Substitutions in a minibinder against a TsaA-like domain-containing protein

The target is a TsaA-like domain-containing protein from Spirochaetia.

Target sequence: MEKMFREIGYVVEGKDVLIQMLPEYAQGLTGLKGFSHLMVLWYPHKANTGEEAPILVEKPYRLAPEALGIFATRSPLRPNSICVSIATVASVDESQGTIGLWWIDAEDGTPVLDIKPYHPSSDRVRDVTLPAWCASWPGYYEESGDFAWDKEFLF

Starting binder sequence: MTPAQREELARMKERLNRLRDRLRRKAIENGIEPDEKAITEEALKYIRQQVQRYEKAHLMPELERMVQ

All structures and binding effects here are computed, not measured.

Carrying K45R/Y54P, the binder is predicted to attach to the target more firmly. Both original side chains only graze the target, whereas R45 forms a salt bridge with target D146 and P54 rests against target F153 and F155. Either could account for the gain, which comes despite binder Q49 losing its hydrogen bond to target Y141. This variant becomes the working design.

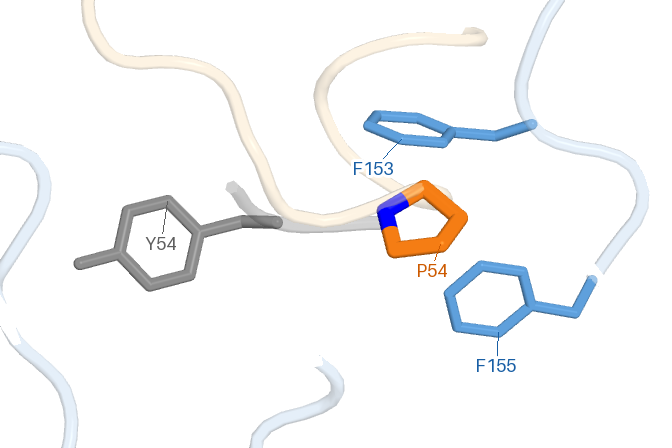
Y54P beside target F153 and F155, with the old binder laid onto the new pose (old side chain gray, new orange, target residues blue). Here and below, any dashes link polar atoms that lie close in one sampled model; the text goes by what most predictions agree on, which may be fewer bonds.

The R22H/Q52L variant is expected to engage the target far less strongly than the working design, and it cannot be placed reliably. Binder R22 pairs with target D16, lies against W102 and hydrogen-bonds to the backbone of K15 and W102. Binder Q52 makes little contact, so losing the arginine is the likelier cause.

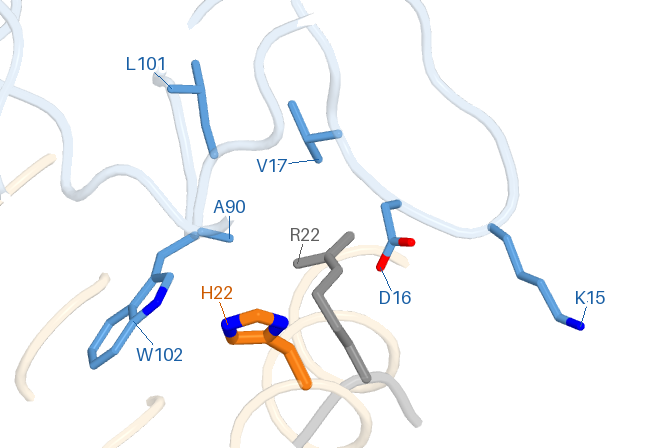
R22H with target K15, D16 and W102.

Once Y46R/I47L is made, the binder is predicted to grip the target much more loosely than the working design does. Binder Y46 covers target W102 and W103, and binder I47 also meets W103. There is no trustworthy pose to inspect, but a charged arginine may suit this hydrophobic patch poorly.

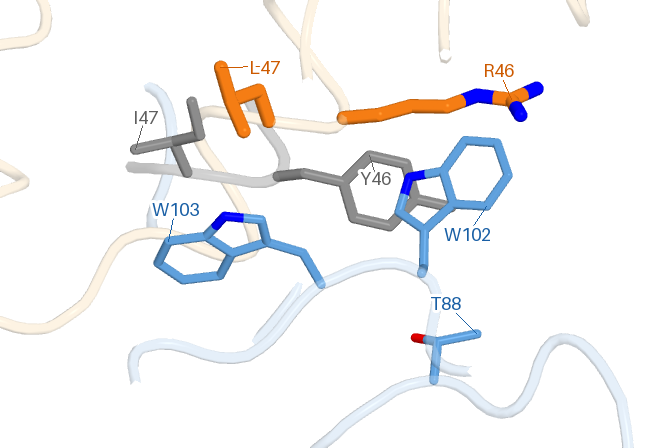
Y46R/I47L with target W102 and W103.

Adding L19V/R22V should, by computation, make binding far weaker, and the binder's placement becomes uncertain. Valine is short and a poor helix former. It probably cannot reach target W103 as binder L19 does, and it cannot replace the salt bridge from binder R22 to target D16.

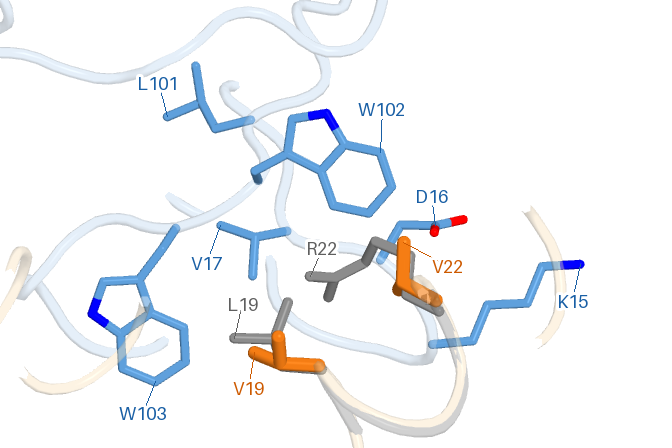
L19V/R22V laid onto the earlier design's pose, with target D16, W102 and W103.

In this model, R22K/Q50N appears to leave the binder no better or worse at binding, so it is not kept. K22 retains the positive charge and still lies along target D16 and W102. The shorter N50 gives up hydrogen bonds to the target backbone at I86, W103 and D105, but still touches W103 and bonds to Y141, which may be enough.

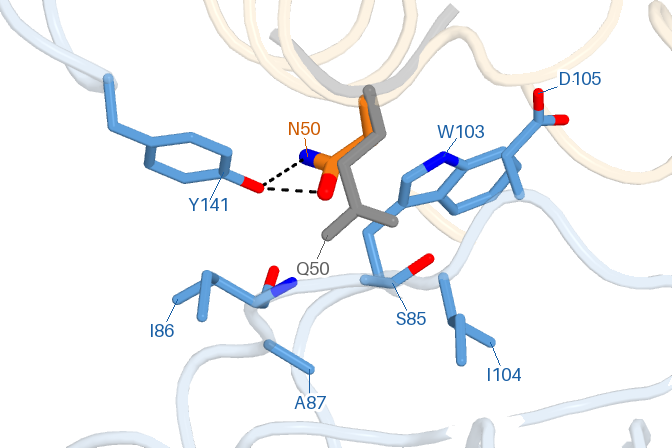
Q50N with target I86, W103, D105 and Y141.

Predicted affinity for the R22V/R48M variant goes down, and no dependable pose emerges. Valine again removes the charge facing target D16, while methionine replaces an arginine that hydrogen-bonds to the backbone of target G145. The drop is smaller than with L19V/R22V, suggesting that the accompanying substitution matters too.

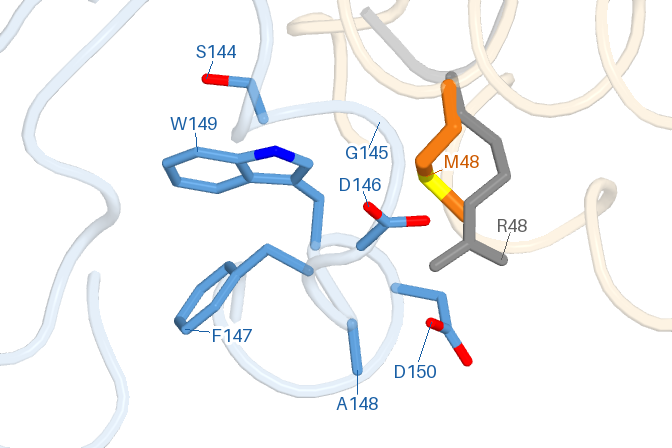
R48M with target G145 and D146.

Carrying K26H/I47M, the binder is predicted to attach far more firmly, and this becomes the working design. The partners are unchanged: position 26 sits against target W102, and position 47 against target W103. Histidine's ring and methionine's flexible chain may fit the tryptophans better, and binder Y46 gains a hydrogen bond from its backbone to target W103. Other contacts are lost, though, so the size of the gain is unexplained.

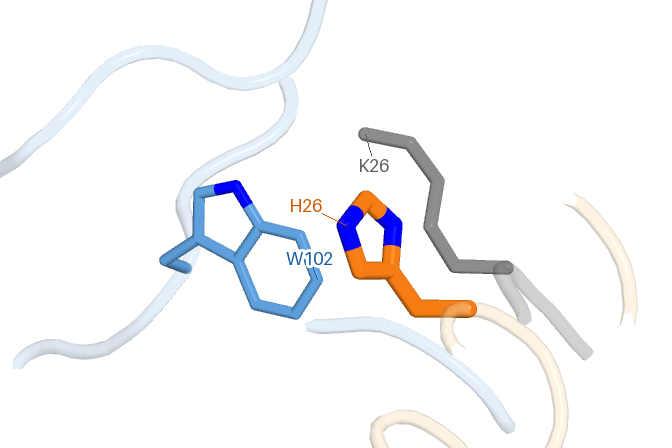
K26H with target W102.

The R25H/A57I variant is expected to engage the target less strongly than the working design. Binder R25 pairs with target D16 and bonds to the backbone of K15, whereas H25 holds no lasting contact. I57 keeps alanine's contacts with target W149 and F153 and adds D150, so the missing arginine looks more responsible.

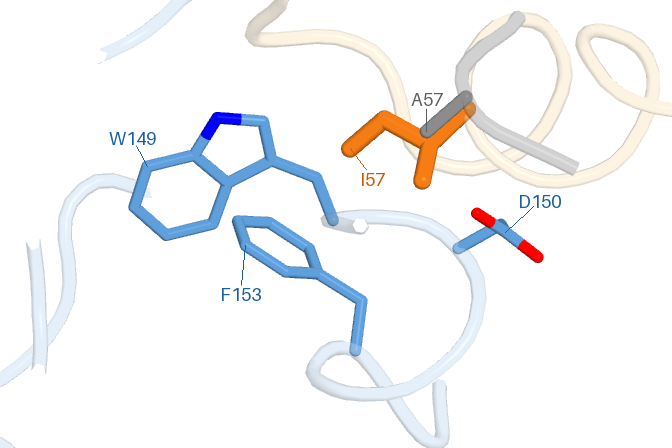
A57I with target W149, D150 and F153.

Once A57K/P61R is made, the modelled grip is much looser than that of the working design. R61 gains a salt bridge with target D150, but K57 loses alanine's contact with target W149, lying against D150 and F153 instead. A long, charged side chain may be a poor fit where a methyl group meets two aromatic rings.

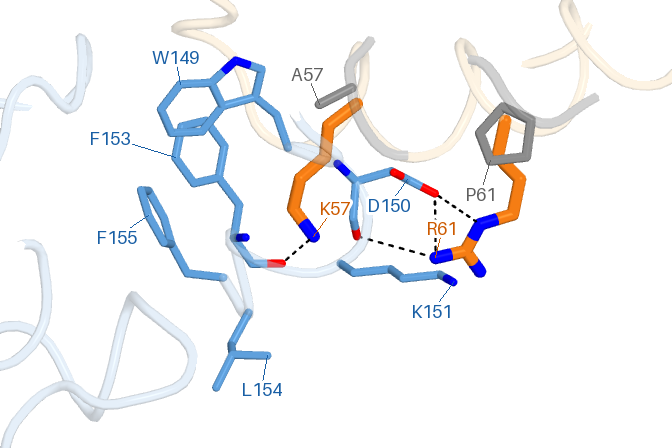
A57K/P61R with target W149, D150 and F153.

Adding R22F/R53M should make little difference to predicted binding, so the working design stays. F22 keeps contact with target W102 but loses the salt bridge and backbone hydrogen bonds. M53 leaves target K46, A47 and E107 for the nonpolar surface of W42, P44 and P76. A loss at one position could be masking a gain at the other.

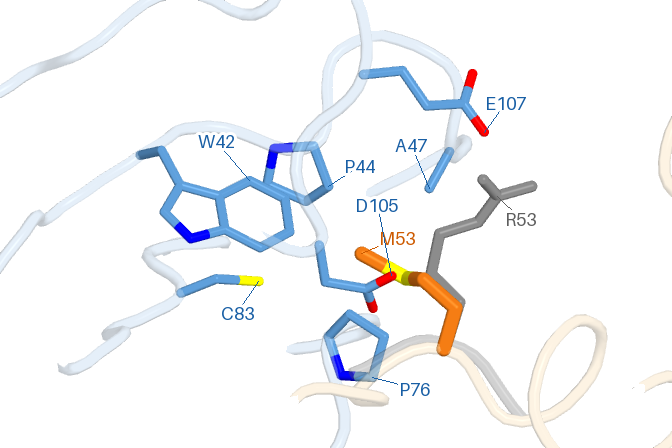
R53M with target W42, P44, P76 and E107.

In this model, R45N/R48L appears to leave the binder worse at binding. N45 loses the salt bridge to target D146 and hardly reaches the surface, while L48 still touches target G145 but cannot hydrogen-bond to it. This acidic stretch seems to prefer long, positive hydrogen-bond donors, though the two effects cannot be separated.

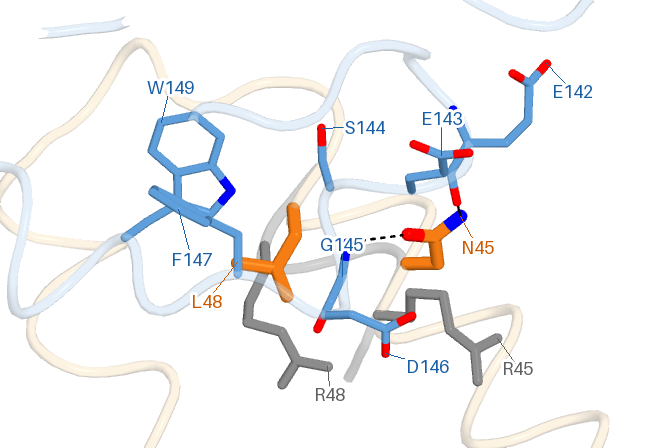
R45N/R48L with target E142, G145 and D146.

Predicted affinity for the K56S/H58K variant goes down. Binder K56 forms salt bridges with target D105 and E107, and serine makes no stable contact in its place. Position 58 trades a hydrogen bond to the backbone of target F153 for one to F155, so the lost salt bridges are the simpler explanation.

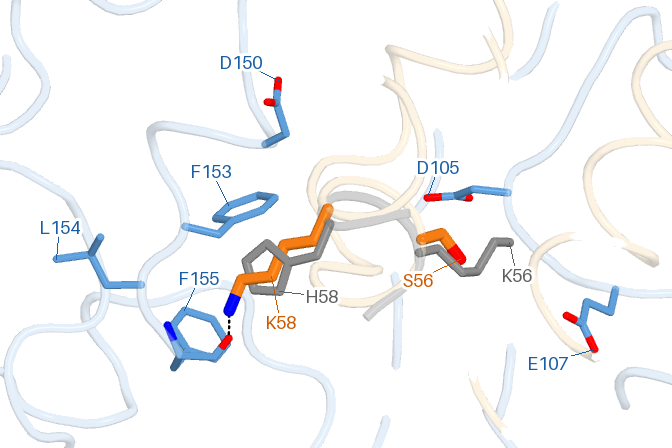
K56S/H58K with target D105, E107, F153 and F155.

Carrying E8D/R22E, the binder is predicted to attach far less firmly, with no clear placement on the target. E8D preserves a negative charge that already sits near target E107. R22E reverses the charge facing target D16, plausibly turning attraction into repulsion.

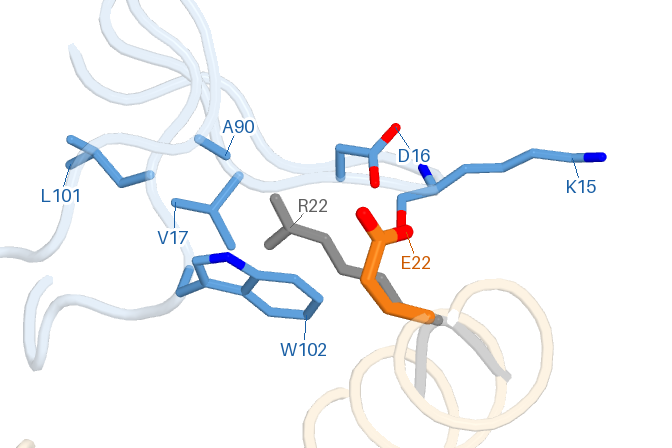
R22E laid onto the earlier design's pose, with target K15, D16 and W102.

The R22S/A57G variant is expected to engage the target much less strongly than the working design. S22 hydrogen-bonds to target D16 and the K15 backbone, but loses the salt bridge and the contact with W102. G57 no longer meets target W149 and F153, and glycine may also loosen its helix. Both substitutions give up packing against aromatic rings, so both may contribute.

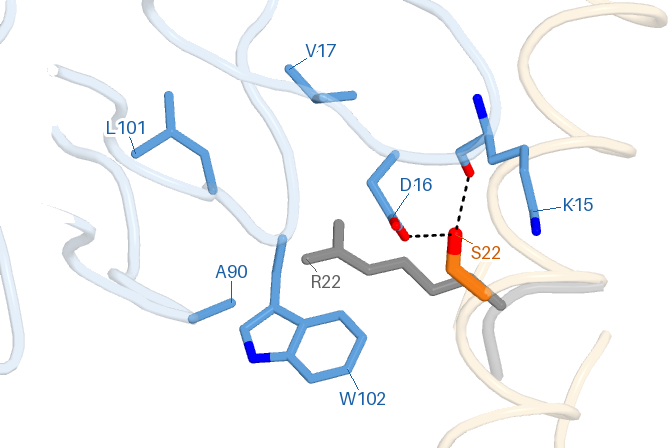
R22S with target K15, D16 and W102.

Once V51S/P54Y is made, the binder is predicted to grip about as tightly as the working design, which stays unchanged. S51 exchanges valine's packing against target W149 and F153 for a hydrogen bond to D105. Y54 here reaches target F153 and F155 and bonds to Y61 and the S75 backbone. The added hydrogen bonds bring no net benefit, perhaps because they only offset the lost packing.

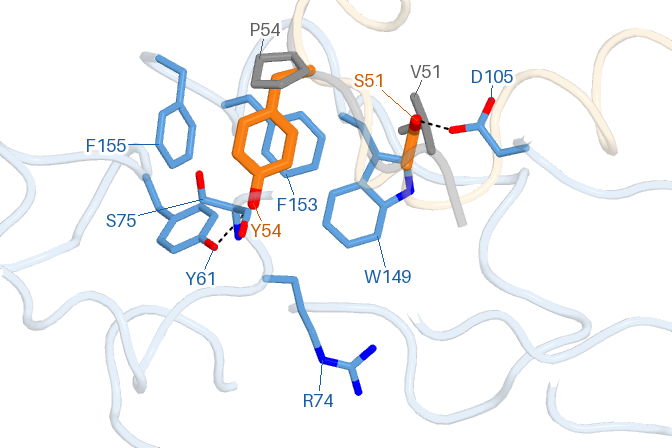
V51S/P54Y with target Y61, S75, D105, F153 and F155.

Adding Y46M/R53F should make predicted binding tighter, and both substitutions are kept. M46 retains contact with target W102, and its backbone still bonds to W103. F53 gives up the salt bridge to target E107 and settles against W42, P44 and P76, as methionine did. An aromatic ring plausibly suits that tryptophan and proline surface, although neither substitution is tested alone. The gain comes even though binder R45 loses its salt bridge to target D146.

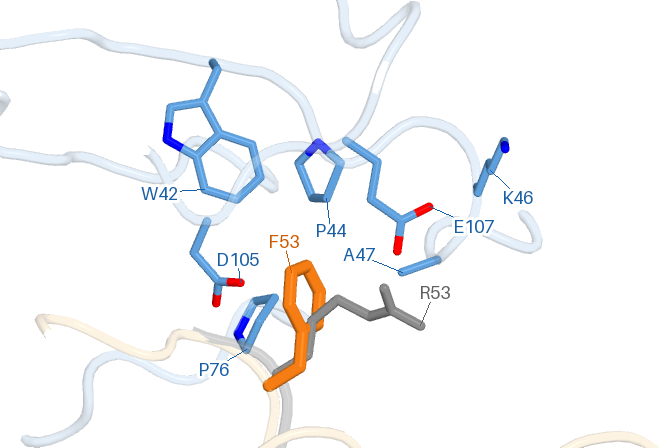
R53F with target W42, P44, P76 and E107.

The best design overall carries K26H/K45R/Y46M/I47M/R53F/Y54P. It is predicted to bind far better than the start, and its interface is modelled with confidence.

Final binder sequence: MTPAQREELARMKERLNRLRDRLRRHAIENGIEPDEKAITEEALRMMRQQVQFPEKAHLMPELERMVQ

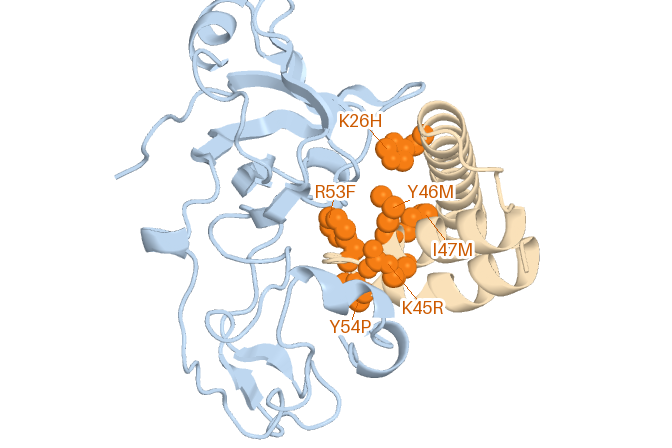
The final complex, with the target pale blue, the binder pale orange and side chains that differ from the start as orange spheres.

The predictions favor a binder that covers the target's aromatic patches, though paired substitutions make each single-position preference an inference. Binder L19, L23, H26, M46 and M47 lie over target W102 and W103. Binder V51, P54 and a small A57 meet the target patch of W149, F153 and F155. A hydrophobic residue at binder position 53, phenylalanine in the best design, reaches target W42, P44 and P76.

Around those patches, the predictions favor long, positive side chains: binder R22 and R25 at target D16, binder K56 at target D105 and E107, and binder R45 and R48 near target G145 and D146. Binder R11 and R15 also form salt bridges but are never varied. At binder position 22, lysine and phenylalanine both keep contact with target W102 and are tolerated in the pairs tried, while histidine, valine, serine and glutamate appear only in variants predicted to bind more weakly. The predictions also argue against arginine at binder position 46, against replacing A57 with lysine or glycine, and against stripping positive charges that face the target's acidic residues without gaining packing in return.